# Side chains at the interface between a minibinder and a DUF218 protein

A tyrosine on a largely hydrophobic helix marked the binding site of the target, a DUF218 domain-containing protein from the Parcubacteria group. It met both the second helix and the tail of a 63-residue minibinder.

Target sequence: MSLKELKRFIIVHGEKPYKGCQPHQEFFKRLKKAIELADKKTVDGIMVSGGTTRKNCPAEASFGAKYLQKSVEIPVFVEENSRTTIENIKFTKEMLIGCSLERVIVISSKKRLFRLQYLYGRLWRETRDKIEFVGVPDSYGIYFYFLELLYFVYSIFDVNEYFLPRLAKKLFRNG

Starting binder sequence: MKKLFDFLKKRYEKTEEGSPKNQIVQILIVFVFIYAELTGSVEFTDEDREFVEKVAEKVRLNA

In silico complex, binder last:
């Protein structure tokens, strides 16, 4: 079953482990939603995206794939190299180059969806009209809305993840 | 701007690493530093600059 033959995908975004290397409770919620949608035969495959975001921990996608494979019959693929949300999108897009995509369902936590909709629109514009977003209810606190707003502002200026480190180097060198 | 920068640095040290509050403070530190450098309103020490460099990398990795 080749990745390139599939046309309808779920993409599950990973979440940084809260303590140690234990998967975050919000990541489990996203995985359970993916199982629910796969059982409804809405997609042909599942991509789990997330590398190592906490030092010395296994990739989030590896855990997610093992969890899903116990419950779904469709193929599960992993994107294990990303460390940021922007990289999740870029590396997943790269893996799906050459697919004739008909439907993409992006699953994340509800409070993260606003920034994701923006990022997918900017990073994967050619497929955006086929991308649906599913936000699972989350237990993030009230400060998380403000944090997502700040990351949204950051992403407007640094979608390629190079601007802030380079600007900082220029300013710091001259200081 | 220096008072604001020092306040944010203190908040950063008092918040749990990686918490939402800590991440908010990280981003604000970077924004305040850039503004202060562009306007010339603060003379930052080498220690401040090294600190900001480390914080900016954390912002990139958490985005």
């Amino acid at each position: 079953m080749s990745l390139k033959e599939l046309k309808r995908f779920i993409i599950v975004h990973g979440e940084k482990p809260y303590k140690g290397c234990q998967p975050h409770q919000e990541f489990f919620k996203r995985l359970k939603k993916a199982i629910e949608l796969a059982d409804k035969k809405t997609v042909d495959g599942i991509m789990v995206s997330g590398g190592t975001t906490r030092k010395n921990c296994p990739a989030e996608a590896s855990f997610g794939a093992k969890y899903l494979q116990k419950s779904v019959e469709i193929p599960v693929f992993v994107e294990e190299n990303s460390r940021t949300t922007i990289e999740n999108i870029k590396f997943t897009k790269e893996m799906l180059i050459g697919c004739s995509l008909e439907r993409v369902i992006v699953i994340s936590s509800k409070k993260r969806l606003f920034r994701l909709q923006y990022l997918y629109g900017r990073l994967w514009r050619e497929t955006r009209d086929k991308i649906e977003f599913v936000g699972v209810p989350d237990s993030y606190g009230i400060y998380f809305y403000f944090l997502e707003l700040l990351y949204f502002v950051y992403s407007i200026f640094d979608v390629n993840e190079y601007f802030l480190p380079r600007l900082a180097k220029k300013l710091f060198r001259n200081g | 701007m220096k008072k604001l920068f020092d306040f944010l640095k203190k908040r950063y040290e008092k918040t749990e690493e990686g918490s939402p509050k800590n991440q908010i403070v990280q981003i604000l530190i970077v924004f305040v530093f850039i503004y202060a450098e562009l306007t010339g309103s603060v003379e930052f020490t080498d220690e401040d600059r090294e600190f900001v460099e480390k914080v900016a990398e954390k912002v990139r990795l958490n985005a």

All structures and outcomes here were computed, and none was tested by experiment. Each candidate carried one substitution and was compared with the working design, the best binder so far, which at first was the starting sequence.

## 1. Isoleucine 27 to lysine

The isoleucine 27 to lysine variant seemed, in prediction, to bind less strongly than the working design. On the binder's second helix, isoleucine had rested against the target's Leu150 and that distinctive tyrosine, Tyr151. Lysine gave no reliable pose, perhaps because burying a charge on this surface was costly.

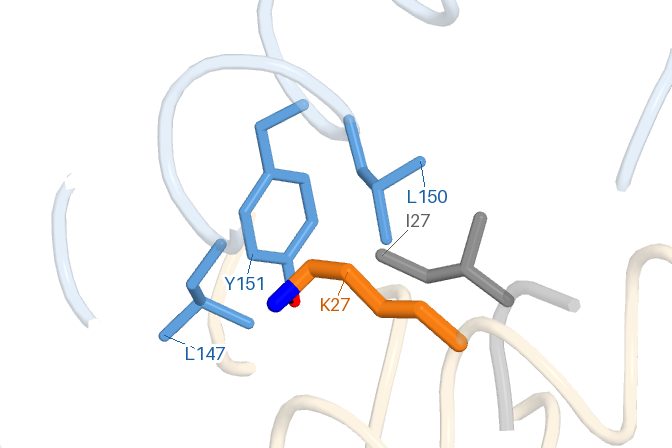
Isoleucine 27 to lysine, with the old side chain in gray, the new one in orange and target residues Leu147, Leu150 and Tyr151 in blue. Dashes in these pictures mark polar contacts in a single prediction; the description keeps to bonds found in a majority of the models.

## 2. Isoleucine 27 to tyrosine

Predicted binding after changing isoleucine 27 to tyrosine was worse than that of the working design. The binder could not be placed with confidence. The large ring may have needed more room than the target's Leu150 and Tyr151 allowed.

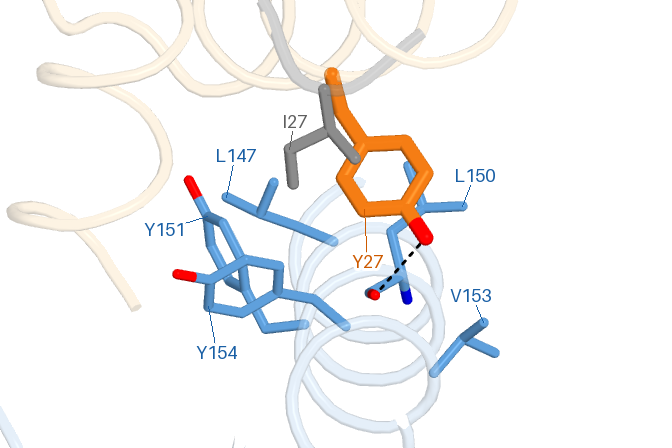
Isoleucine 27 to tyrosine, beside target residues Leu150, Tyr151 and Tyr154.

## 3. Leucine 61 to phenylalanine

As for leucine 61 to phenylalanine, the binder ended up with worse predicted binding. Leucine, near the end of the third helix, had lain against the target's loop residue Arg83. Phenylalanine left the pose uncertain, and its rigid ring possibly fitted that loop less well.

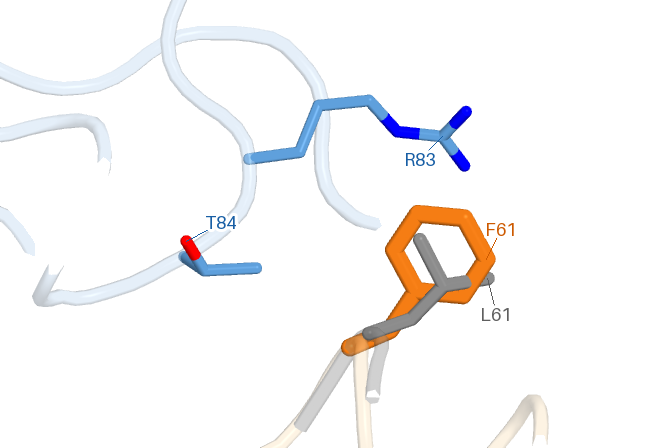
Leucine 61 to phenylalanine, beside target residues Arg83 and Thr84.

## 4. Leucine 61 to lysine

Where leucine 61 was changed to lysine, computed affinity slipped. No dependable pose emerged to show what replaced the contact with the target's Arg83, although repulsion between the positive side chains was a plausible cause.

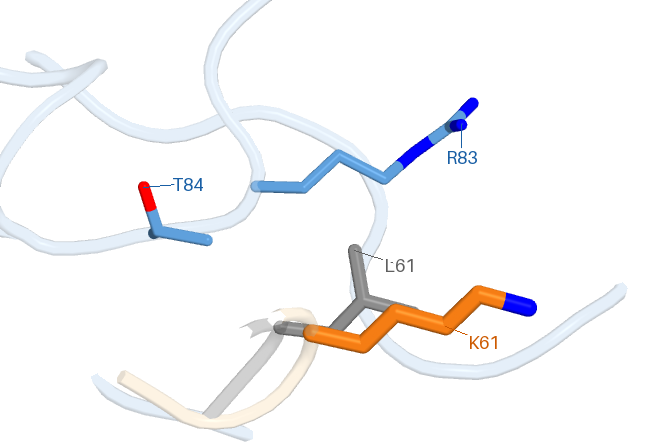
Leucine 61 to lysine, with target residues Arg83 and Thr84.

## 5. Valine 59 to tryptophan

The valine 59 to tryptophan variant appeared, as modelled, to bind less strongly than the working design. This third-helix valine had leaned on the target's Tyr154. The much larger tryptophan gave no trustworthy placement, so crowding could only be suspected.

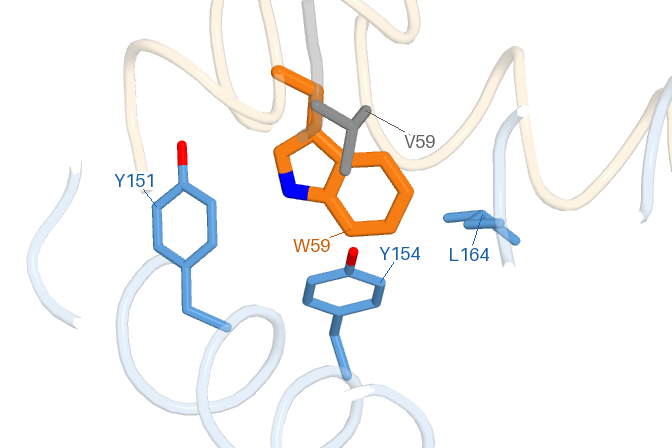
Valine 59 to tryptophan, near target residues Tyr151, Tyr154 and Leu164.

## 6. Isoleucine 24 to methionine

Computed binding after changing isoleucine 24 to methionine was on par with that of the working design. From the second helix, isoleucine had touched the target's Tyr143, Phe146, Leu147 and Leu150. Methionine, also hydrophobic, kept all but Tyr143, while the binder's Gln23 gained a hydrogen bond to the target's Tyr151. Loss and gain may have balanced, and isoleucine was retained.

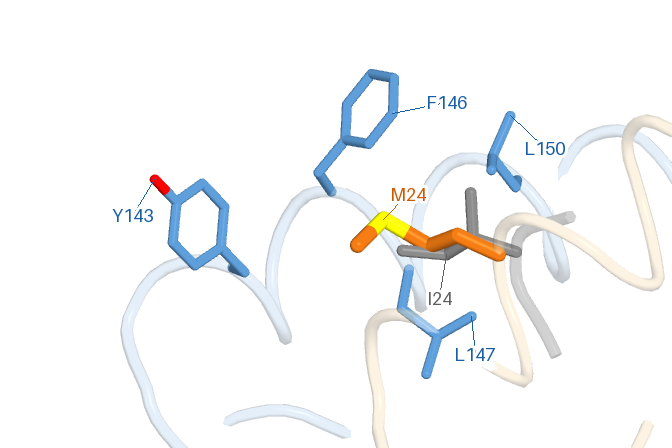
Isoleucine 24 to methionine, among target residues Tyr143, Phe146, Leu147 and Leu150.

## 7. Phenylalanine 31 to isoleucine

As for phenylalanine 31 to isoleucine, the binder was predicted to bind worse. The second-helix ring had met the target's Val153, whereas isoleucine yielded no convincing pose. The shorter, branched side chain may have lacked the necessary reach.

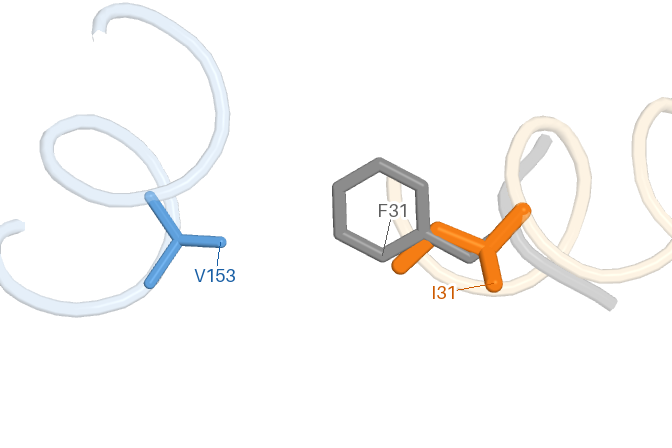
Phenylalanine 31 to isoleucine, beside target residue Val153.

## 8. Leucine 28 to methionine

Where leucine 28 was changed to methionine, predicted affinity was preserved. This second-helix leucine had touched the target's Leu150, but methionine made no lasting contact. The binder's Gln23 again gained a hydrogen bond to the target's Tyr151, which possibly compensated. The substitution was not carried forward.

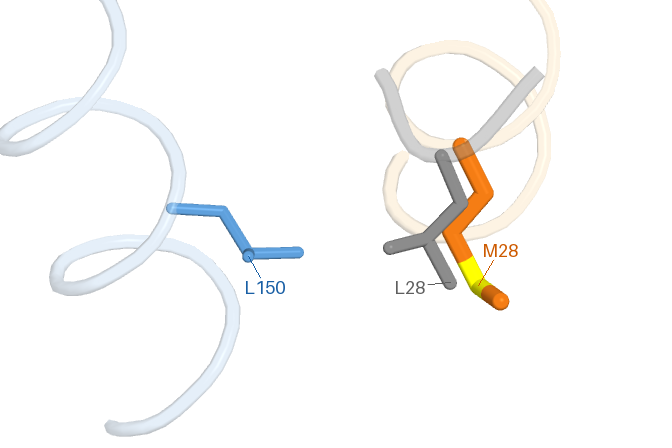
Leucine 28 to methionine, beside target residue Leu150.

## 9. Glutamate 53 to lysine

The glutamate 53 to lysine variant seemed, by computation, to bind about as strongly as the working design. Both side chains reached from the third helix to the target's Phe172, suggesting that the sign of the charge mattered little here. Glutamate stayed.

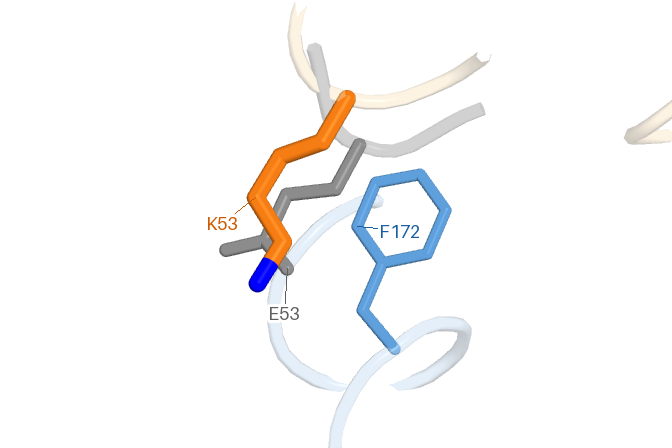
Glutamate 53 to lysine, beside target residue Phe172.

## 10. Glutamine 23 to phenylalanine

Modelled binding after changing glutamine 23 to phenylalanine was worse than that of the working design. Glutamine, on the second helix, had rested on the target's Leu147, while phenylalanine left the pose in doubt. Its bulk, or the loss of an amide able to form hydrogen bonds, may have been responsible.

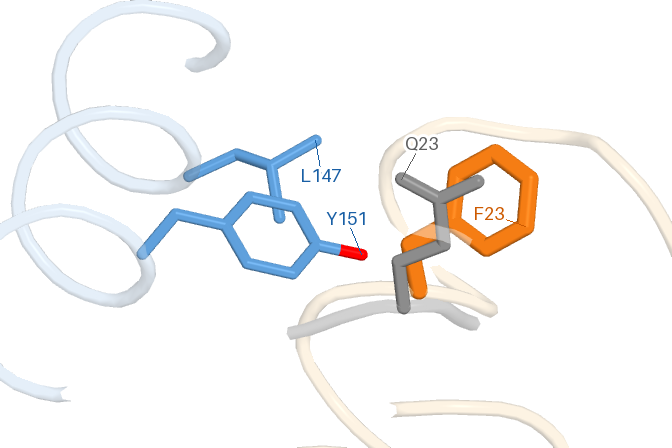
Glutamine 23 to phenylalanine, near target residues Leu147 and Tyr151.

## 11. Isoleucine 27 to valine

As for isoleucine 27 to valine, the binder ended up with far better predicted binding, and this candidate became the working design. Valine touched the target's Leu150 and Tyr151 just as isoleucine had, so the contacts alone did not explain the gain. Still hydrophobic but one carbon smaller, it may have let the helices settle together more comfortably, which would also fit the poorer results with lysine and tyrosine.

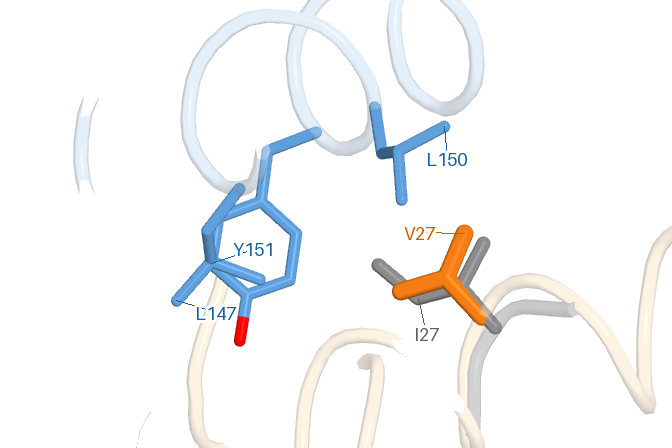
Isoleucine 27 to valine, beside target residues Leu147, Leu150 and Tyr151.

## 12. Alanine 63 to aspartate

Where alanine 63 was changed to aspartate, computed affinity fell far below that of the new working design. The binder's terminal alanine had hydrogen-bonded through its backbone to the target's Thr85 and nestled against Tyr151. Aspartate produced no reliable pose, perhaps because its added size and charge kept the chain end from seating.

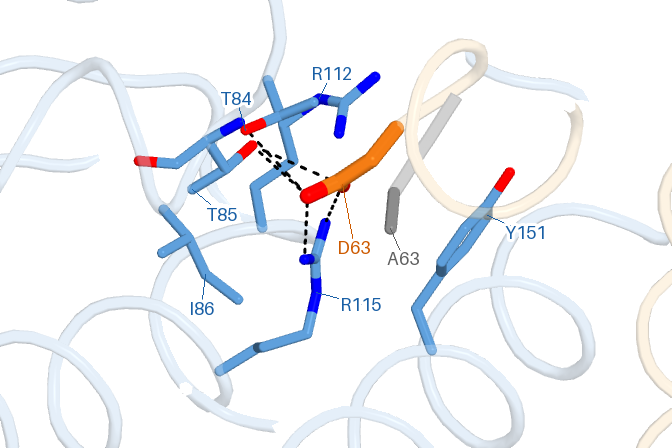
Alanine 63 to aspartate, near target residues Thr85, Arg115 and Tyr151.

## 13. Leucine 61 to glutamate

The leucine 61 to glutamate variant appeared, in prediction, to bind far less strongly than the working design. It exchanged packing against the target's Arg83 for a salt bridge with the target's Lys16. Together with the phenylalanine and lysine candidates, this suggested that leucine's nonpolar shape was worth more than a charge pair.

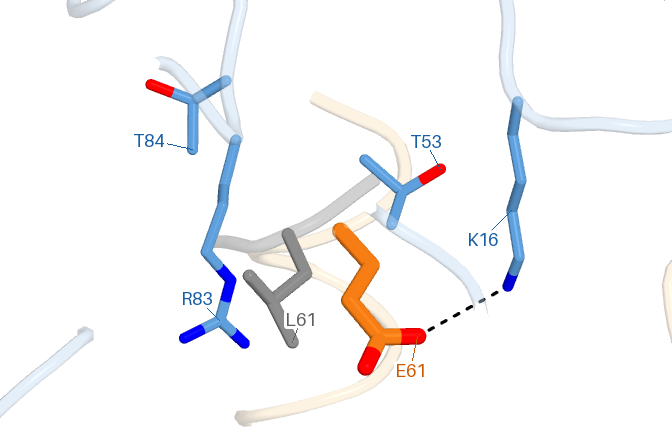
Leucine 61 to glutamate, near target residues Lys16, Arg83 and Thr84.

## 14. Arginine 60 to glutamine

Predicted binding after changing arginine 60 to glutamine was far worse than before. In the working design, this third-helix arginine formed a salt bridge with the target's Glu87, despite lying near the target's positive Arg83. Neutral glutamine instead touched the target's Pro165. Losing the salt bridge probably outweighed any relief from repulsion.

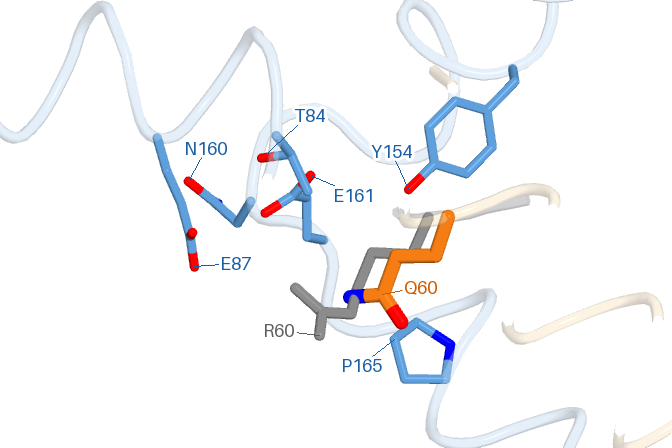
Arginine 60 to glutamine, near target residues Glu87, Glu161 and Pro165.

## 15. Arginine 60 to asparagine

As for arginine 60 to asparagine, the binder ended up with far worse computed binding. Asparagine gave up the salt bridge, hydrogen-bonded to the target's Tyr154 and lay against that residue and Glu161.

The binder also shifted. Its Phe33, Val52 and Ala56 gained contact with the target's Pro165, but its Leu28 left the target's Leu150, its Ile34 left Leu167, and its Ala63 lost the backbone-to-backbone hydrogen bond with Thr85. Arginine's length and charge may therefore have helped to position the binder.

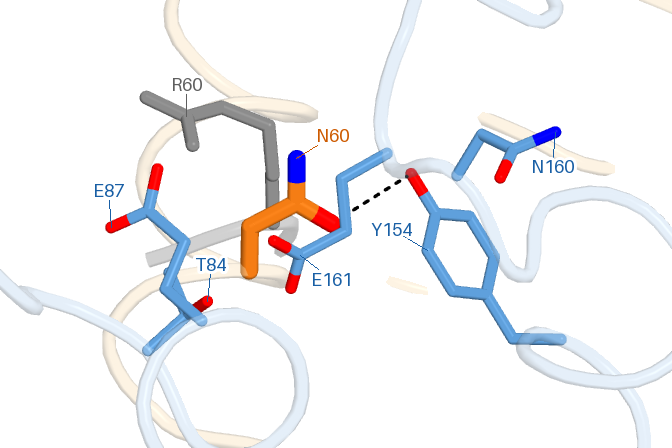
Arginine 60 to asparagine, near target residues Glu87, Tyr154 and Glu161.

## 16. Proline 20 to valine

Where proline 20 was changed to valine, predicted affinity climbed, and the substitution joined Val27 in the working design. Proline, early in the second helix, had only grazed the target's Tyr143. Valine packed against the target's Tyr143, Phe144 and Leu147, and the binder's Gln23 gained a hydrogen bond to Tyr151. Fuller coverage of the hydrophobic patch seemed the likelier cause, since that bond had appeared earlier without a net benefit.

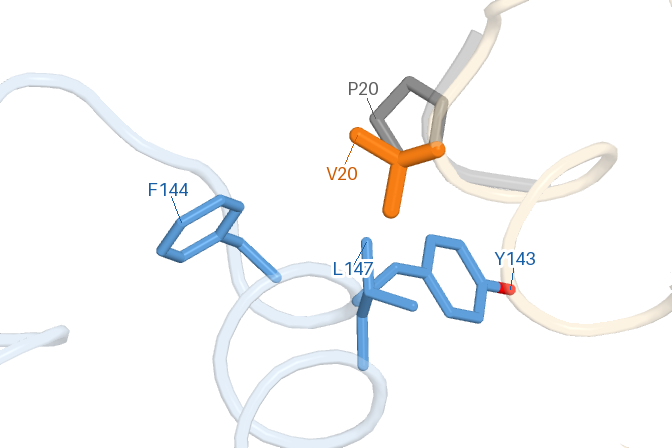
Proline 20 to valine, beside target residues Tyr143, Phe144 and Leu147.

## 17. Glutamate 53 to phenylalanine

The glutamate 53 to phenylalanine variant seemed, as modelled, to bind about as strongly as the working design. Glutamate by now only brushed the target's Ala168, and phenylalanine made fuller contact with it. That extra packing apparently contributed little, and glutamate was kept.

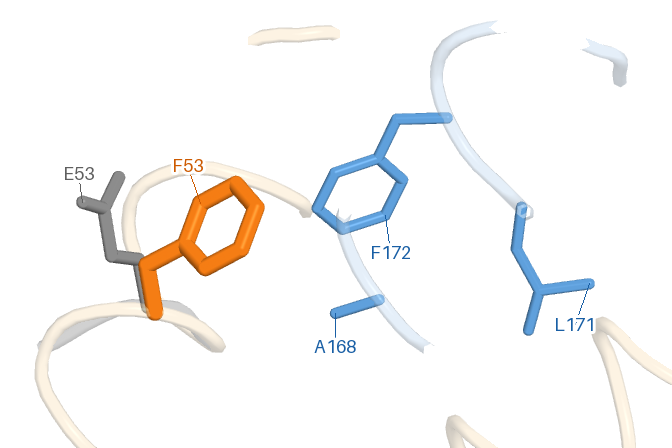
Glutamate 53 to phenylalanine, near target residues Ala168, Leu171 and Phe172.

## 18. Valine 27 to leucine

Computed binding after changing valine 27 to leucine was worse than that of the working design, so valine remained. Leucine kept the contacts with the target's Leu150 and Tyr151 and added Tyr154. As with isoleucine, the larger side chain may have hindered a close fit between the helices.

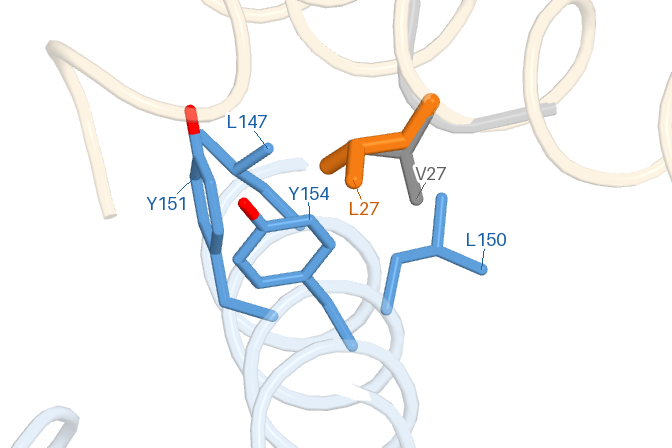
Valine 27 to leucine, beside target residues Leu150, Tyr151 and Tyr154.

## The resulting design and the target's preferences

The best design was candidate 16, which combined isoleucine 27 to valine with proline 20 to valine. It was predicted to bind far better than the starting sequence, and its interface was modelled with confidence.

Final binder sequence: MKKLFDFLKKRYEKTEEGSVKNQIVQVLIVFVFIYAELTGSVEFTDEDREFVEKVAEKVRLNA

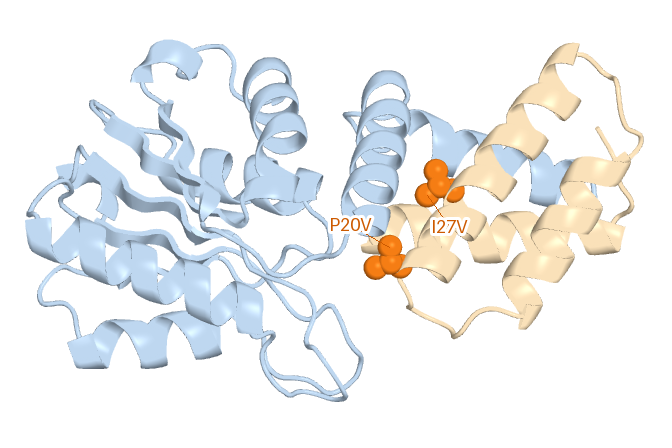
The whole final complex, with the target in pale blue, the binder in pale orange and the substituted Val20 and Val27 side chains as orange spheres.

The predictions favored a closely fitting hydrophobic face on the binder's second helix, laid along the target from Tyr143 to Tyr154. Valine served best at position 27 and improved on proline at 20. Position 31 preferred phenylalanine to isoleucine, while 24 and 28 tolerated methionine. Position 23 favored glutamine, able to hydrogen-bond to the target's Tyr151, over an aromatic ring.

Toward the binder's end, they favored a compact Val59 against the target's Tyr154, an aliphatic Leu61 against Arg83 and a small Ala63 with its backbone bonded to Thr85. Position 60 preferred the long, positive arginine, whose salt-bridge partner in the final complex was the target's Glu161. Position 53 was indifferent to the substitutions tried.

The predictions argued against added bulk at binder positions 23, 27, 59 and 61, against the charged side chains tried at 27, 61 and 63, and against neutral amides at 60. On this target, a well-sized side chain appeared to matter more than an additional contact.